# Mutations in a minibinder against DarP

The target is the dual-action ribosomal maturation protein DarP from Alteromonadales.

Target sequence: MNDEWQNEVDPDEEIIYISKSELKRDAIMHLELGEKLINLSPANLEKIPMDAELSEAVHLAVKIRNKHGAFKRQVNYVGKLLRSRELEPINIAIAKVENQHLIANQYFHKLENLRDQVIEQGDDAINQLLAEYPDLERPKLRQLVRQAKKEASLNKPPKSARQIFQYLKENIPAED

Starting binder: HLSLDEIERELYQAVFNNAIYELYDEFEEYFGDLSDEEVDERFNQFVKELEESSEYIYENYSLSEFRKIYIKFFEKFLSQ

A model of the two together, with the target as the first chain:
């Protein structure tokens, strides 16, 4: 049947198919950009260059998030508004926020790895950590590690592992 | 400049918002016979219960665990 379909392909059908595919990809791109805008904190949203119409639509979406059907329709509407705007200034502003988040995520991942190392390796990892960050408190880390292991063995929420992470975040600087 | 604590909170809020957005699709499909308003009312009760637990979740879990925890709350809510 592919041979019959190809032999009978209308050039207008081929043009329409390509155009529909481009419109679908374009709609998805703008929807995804709208979702990024709506997920920004108020402080970061203030940094985005938006005209009054777009800004009002984004803020309405944020306000009605708990009306989930209406929220999804409003997200789509924001995507439609973006199709008629210059996106580069918006993309540049969002990229600055995303870069800050990326750097912070790398730091948080480092802390999670350190947390996991001290829980897994105990005193050996704690000693290595104190050699680099001597202001950390060995007795506190040892107590939290014991509690974290107990919580894991009892299949309890990892409260103490979370506390190790928070302690490291408070005492280990984000940059070298 | 946001502090690291503020950025962490922004990331947690983003995970929450994304999870709620995705779970609504599952919830709506599960209750396909209800009106949009009835689906929203029931789902908002779940969101409210999850929001009431947000500080507990923040104090007891890491960012990488949040989505899994939200799914557990969702499953418990559906079983009621």
């Amino acid at each position: 049947m592919n041979d019959e379909w190809q032999n009978e392909v209308d050039p207008d059908e081929e043009i329409i198919y390509i155009s529909k595919s481009e419109l679908k990809r374009d709609a998805i791109m703008h929807l995804e950009l709208g979702e990024k805008l709506i997920n920004l904190s108020p402080a970061n949203l203030e940094k985005i260059p938006m005209d009054a119409e777009l800004s009002e639509a984004v803020h309405l979406a944020v306000k009605i998030r708990n009306k989930h059907g209406a929220f999804k329709r409003q997200v789509n509407y924001v995507g439609k508004l973006l199709r008629s705007r210059e996106l580069e200034p918006i993309n540049i502003a969002i990229a600055k926020v995303e870069n800050q988040h990326l750097i912070a995520n790398q730091y948080f991942h480092k802390l999670e790895n350190l947390r996991d190392q001290v829980i897994e390796q105990g005193d050996d990892a704690i000693n290595q950590l104190l050699a680099e960050y001597p202001d950390l408190e060995r007795p506190k880390l040892r107590q939290l590690v014991r509690q974290a292991k107990k919580e894991a063995s009892l299949n309890k929420p990892p409260k103490s592992a979370r506390q190790i992470f928070q302690y490291l975040k408070e005492n280990i600087p984000a940059e070298d | 400049h946001l502090s690291l604590d503020e950025i962490e909170r922004e990331l947690y809020q983003a995970v929450f918002n994304n999870a709620i957005y995705e779970l609504y699709d599952e919830f709506e499909e599960y209750f396909g016979d209800l009106s949009d308003e009835e689906v929203d009312e029931r789902f908002n009760q779940f969101v409210k219960e999850l929001e009431e637990s947000s500080e507990y979740i923040y104090e007891n879990y890491s960012l990488s665990e949040f989505r899994k925890i939200y799914i557990k709350f969702f499953e418990k809510f559906l079983s009621q």

All structures and binding effects described here are computed predictions, not measurements.

## I7A + L11I

In the binder's first helix, I7 rests on target Q100, and L11 on target H101 and F108. I7A + L11I is a predicted loss for binding, so the starting design remains the reference, the best design so far. The model cannot place the mutant reliably. A shorter side chain at 7 and a β-branched one at 11 may fill this surface less well, though either could be responsible.

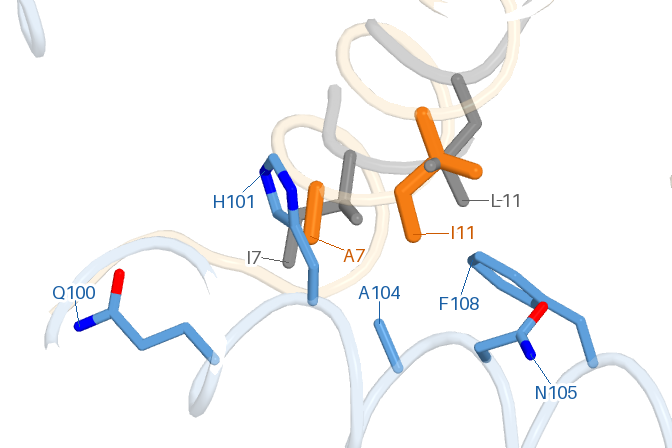
I7A and L11I near target Q100, H101 and F108, with old side chains gray, new ones orange and target residues blue. Throughout, dashed lines are the polar contacts of just the one model drawn; the description keeps to bonds found in a majority of the models.

## H1S + F43Y

Binder H1 has no lasting target contact, while F43, in helix 2, lies against target H68. Once H1S + F43Y is in the sequence, predicted affinity is much higher, and this mutant becomes the reference.

S1 also stays free, and Y43 packs against target N66. Binder N17 gains a hydrogen bond to target R65 and binder I20 settles against that arginine, while binder N44 loses its hydrogen bonds to target N66 and H68. Tyrosine's hydroxyl may suit this polar loop, although F43Y is not tested alone.

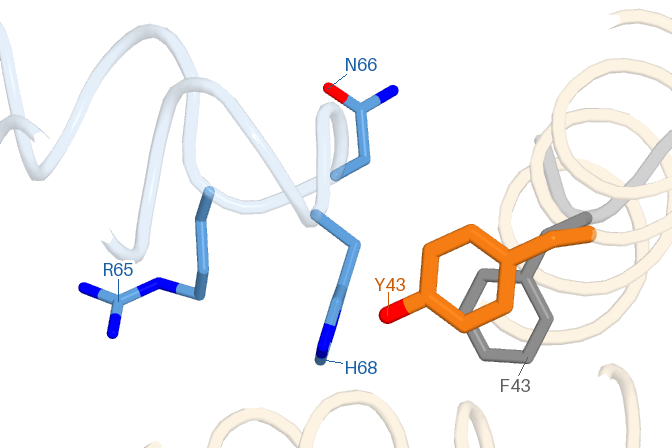
F43Y beside target R65, N66 and H68.

## N17D + E59D

N17, in binder helix 1, hydrogen-bonds to and packs against target R65. E59, in helix 2, only grazes target K159 and R162. From what the model says, N17D + E59D likely diminishes binding sharply, and neither mutation is kept. No dependable pose emerges. Acids might seem suited to these basic neighbors, but aspartate is also a poor helix former.

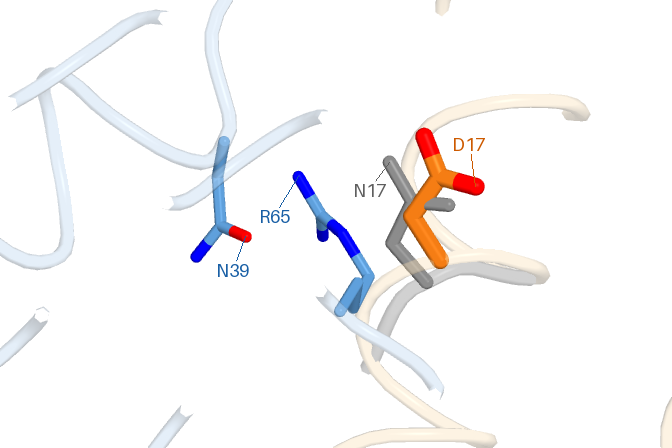
N17D with target N39 and R65.

## D5V + Y24F + L63G

In binder helix 1, D5 forms a salt bridge with target K169 and Y24 leans on target H68. L63, in helix 3, brushes target N105 and E112. With D5V + Y24F + L63G, the binder likely ranks far below the reference, which stands. Its placement is uncertain. Losing a charge pair, removing a hydroxyl and putting glycine in a helix could each contribute.

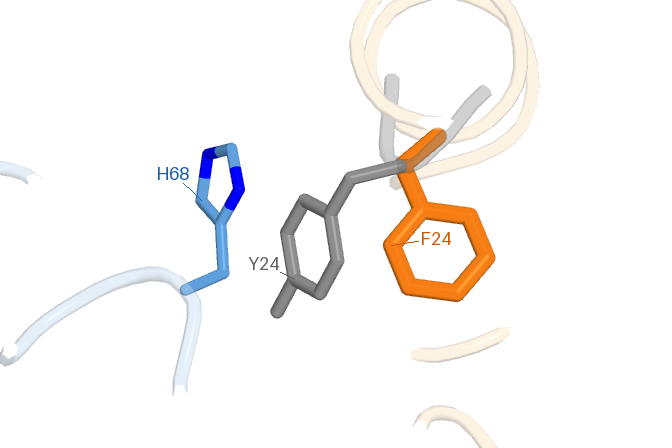
Y24F overlaid on the reference pose, next to target H68.

## N17T + Y58L

Binder N17 sits against target R65 and hydrogen-bonds to it, while Y58, in helix 2, bonds to target R162 through its backbone. N17T + Y58L is a computed loss for binding and is dropped. T17 and L58 preserve these interactions, and binder L4 and E10 even add contacts, so the contacts do not explain the decline.

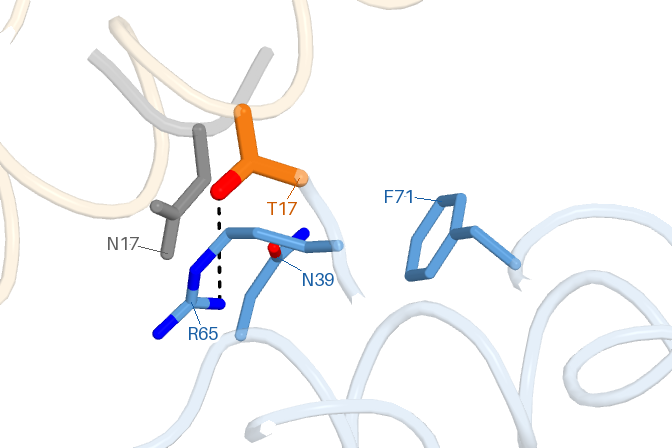
N17T among target N39, R65 and F71.

## E10L + S62A

E10, in binder helix 1, hydrogen-bonds to target S41, N44 and H101. S62, in the loop before helix 3, lightly touches target E112, R115 and R162. Once E10L + S62A is in the sequence, expected affinity is much lower, and the reference is unchanged. The model finds no convincing arrangement. Neither new side chain can hydrogen-bond, which probably matters in such polar surroundings.

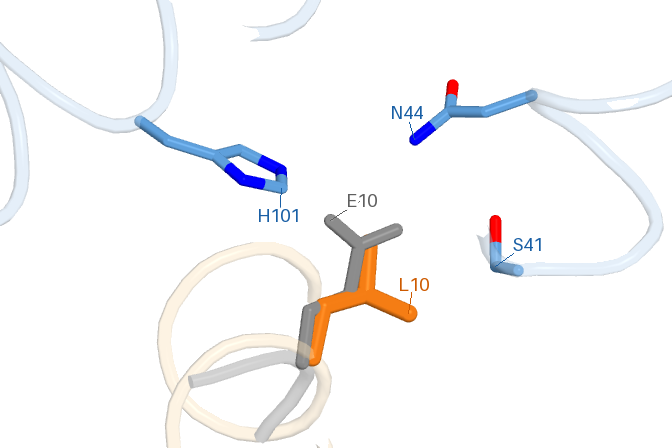
E10L facing target S41, N44 and H101.

## N60Y + Y61E

N60, at the end of binder helix 2, skims target P157, P158, K159 and R162, and the adjacent Y61 packs on both prolines. From what the model says, N60Y + Y61E likely weakens binding greatly, so it is set aside. The pose is unresolved. Aromatic rings pack well on proline, and a ring at 60 may not make up for replacing the one at 61 with a charge.

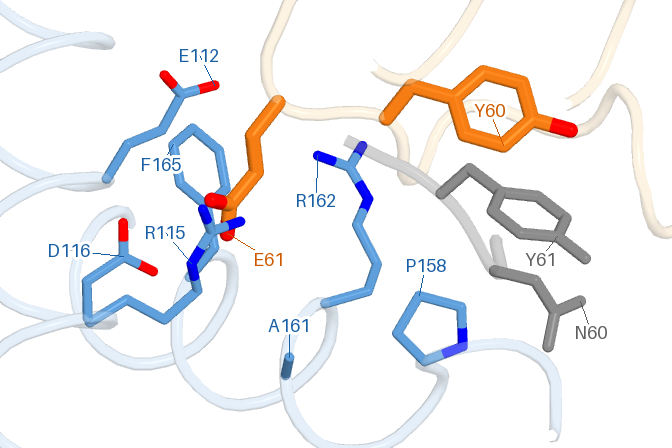
N60Y and Y61E overlaid on the reference pose, near target E112, R115, P158, R162 and F165.

## I7L + E8T + V47G

Binder I7 packs against target Q100 and A104. Its neighbor E8 lies on target F108 and forms salt bridges with target R162 and K169, while V47, in helix 2, barely reaches target N66. With I7L + E8T + V47G, the binder likely falls far below the reference and does not replace it. No reliable pose is found. Threonine cannot supply those salt bridges, a plausible cause, though glycine may also loosen helix 2.

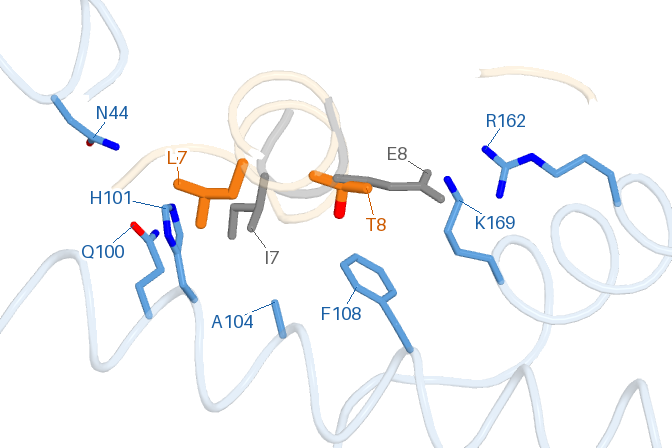
I7L and E8T overlaid on the reference pose, with target Q100, A104, F108, R162 and K169.

## E59K + N60T + S62T

These binder positions, where helix 2 runs into the loop, make only glancing contacts: E59 with target K159 and R162, N60 with target P157–K159 and R162, and S62 with target E112, R115 and R162. E59K + N60T + S62T is a predicted gain for binding and becomes the reference.

K59 remains peripheral. T60 packs on target P157 and P158, and T62 hydrogen-bonds to target E112 while packing against it and F165. Threonine offers both a hydroxyl and a methyl group, which may tighten the fit, but the credit belongs to the three mutations together.

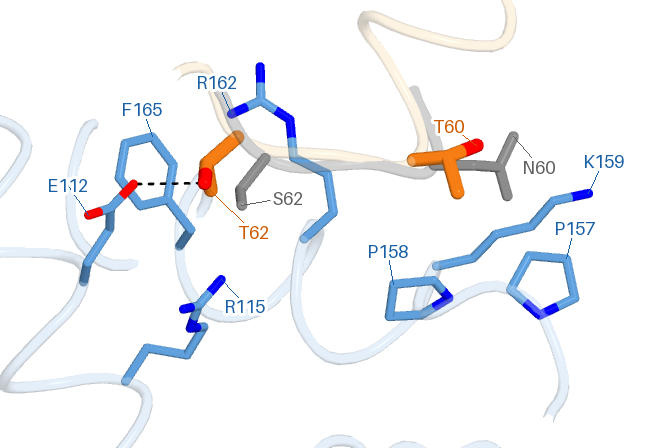
N60T and S62T with target E112, P157, P158 and F165.

## Y24L + T60Y

Binder Y24 contacts target H68, and binder T60 rests on target P157 and P158. Once Y24L + T60Y is in the sequence, modelled affinity is lower, so both are discarded. L24 keeps its contact and adds target F71, Y60 extends to target K159, and binder D25 and E28 form salt bridges with target K72. These additions leave the loss unexplained and show that more contacts need not mean a better prediction.

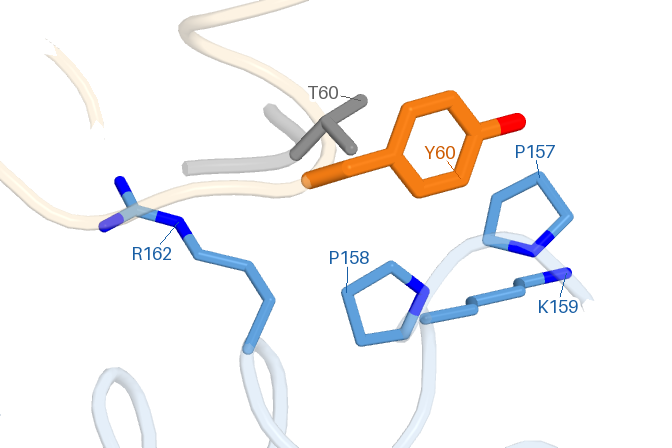
T60Y alongside target P157, P158 and K159.

## L11F + Y24K + Y43W

Binder L11 nestles against target H101 and F108, while binder Y24 and Y43 both touch target H68. From what the model says, L11F + Y24K + Y43W likely diminishes binding severely, and the reference holds. The mutant has no trustworthy pose. Larger rings may crowd positions 11 and 43, and lysine gives up the aromatic surface at 24. Since isoleucine at 11 also appears in a poorer mutant, that site may prefer leucine's shape.

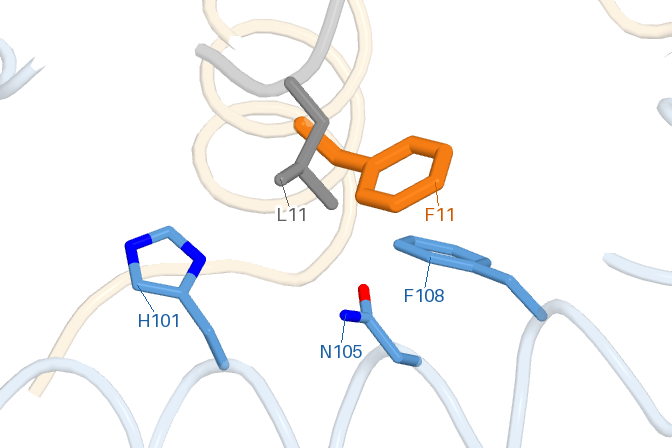
L11F beside target H101, N105 and F108.

## L4F + I7L + K59G

Early in binder helix 1, L4 packs on target Y107 and I7 on target Q100. Binder K59 just brushes target R162. With L4F + I7L + K59G, the binder likely ranks far below the reference, and nothing is carried forward.

The pose shifts. F4 spreads across target A104, Y107, F108 and A174, L7 moves to target A104, and G59 grazes target E112. Binder Y21 gains target E35 and V75, but binder I20, V47 and Y58 lose their holds on target R65, N66 and R162, respectively. The bulkier end of helix 1 may lever the binder out of place, or glycine may weaken helix 2.

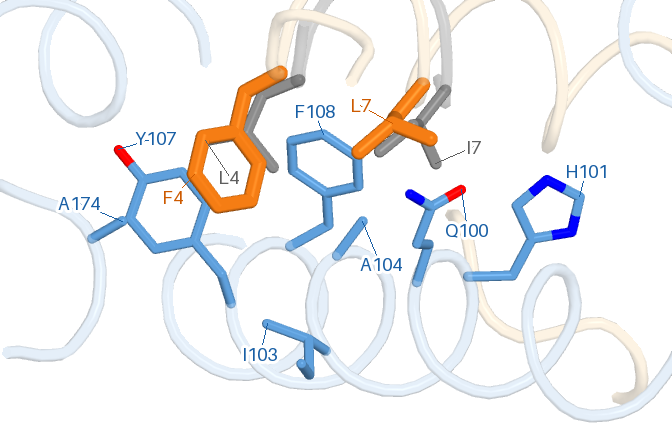
L4F and I7L near target Q100, A104, Y107 and F108.

## L4P + F31Y + V47A

Binder L4 lies against target Y107 and binder V47 against target N66, while F31, in a binder loop, makes no persistent contact. L4P + F31Y + V47A is predicted to be roughly binding-neutral, so the reference is retained.

P4 touches target Y107 and K169, Y31 stays clear, A47 hardly reaches target N66, and binder I20 loses target R65. Proline is probably tolerated because it falls in the helix's first turn, where its missing backbone NH matters little.

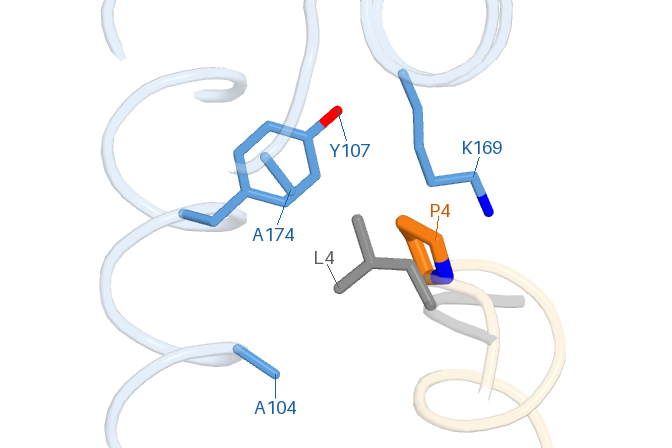
L4P with target Y107 and K169.

## G32S + N44E + E51N

Binder G32, in a loop, and E51, in helix 2, have no stable target contacts. Binder N44, also in helix 2, only skims target N66 and K67. Once G32S + N44E + E51N is in the sequence, predicted affinity is higher, making this the reference.

E44 forms a salt bridge with target K67, and binder Y56 now packs on target P157. S32 and N51 stay off the target. The new charge pair is the likeliest explanation, though no mutant isolates it.

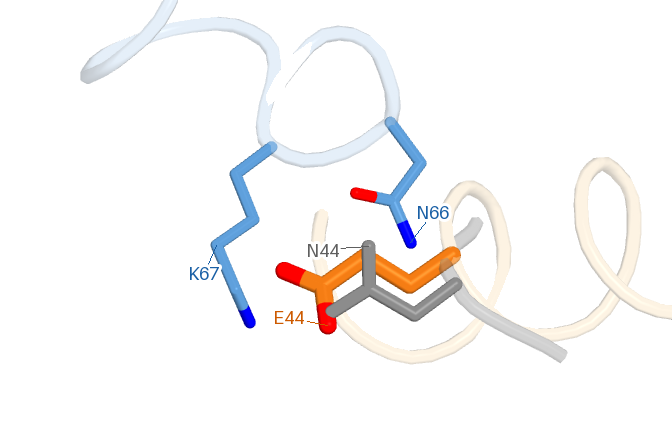
N44E next to target N66 and K67.

## L2K + T62Y

L2, near the binder's N-terminus, lightly contacts target A43, N44 and K47. Binder T62 hydrogen-bonds to target E112 and R115 and packs on E112 and F165. From what the model says, L2K + T62Y likely diminishes binding substantially, and it is not kept. The model settles on no clear pose. Tyrosine may be too large for threonine's niche, and K2 may repel target K47.

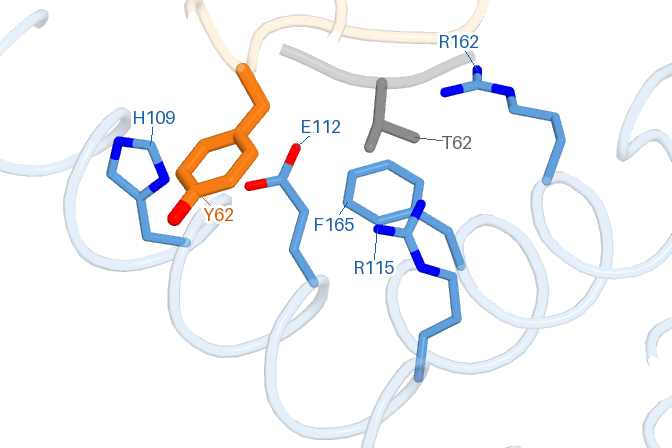
T62Y overlaid on the reference pose, among target E112, R115 and F165.

## What the predictions favor

The best design carries H1S + G32S + F43Y + N44E + E51N + E59K + N60T + S62T. It has a confidently modelled interface and is predicted to bind far better than the starting design.

Final binder: SLSLDEIERELYQAVFNNAIYELYDEFEEYFSDLSDEEVDERYEQFVKELNESSEYIYKTYTLSEFRKIYIKFFEKFLSQ

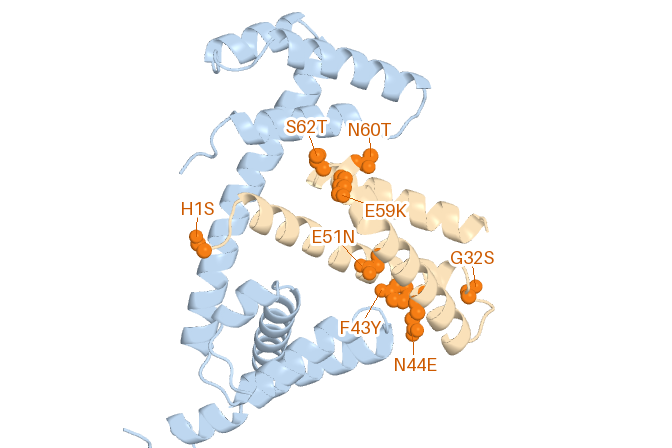
The final complex, with the target pale blue, the binder pale orange and side chains that differ from the start as orange spheres.

Because the mutations come in groups, preferences at single positions are inferences. Along binder helix 1, the predictions favor keeping I7 and placing compact nonpolar side chains at 4 and 11, against target Y107, F108 and H101. They favor acids at 5 and 8 for target K169 and R162, and glutamate at 10 for target S41, N44 and H101.

Around target R65–H68, the favored binder residues are asparagine at 17, tyrosine at 24 and 43, and glutamate at 44, opposite target K67. At the end of binder helix 2 and in the following loop, T60 and Y61 cover target P157 and P158, while the small, hydroxyl-bearing T62 meets target E112, R115 and F165.

The predictions argue against removing the helix 1 acids, putting glycine in helices, and adding bulkier rings at binder positions 4, 11, 43, 60 or 62, even where the ring reaches more of the target.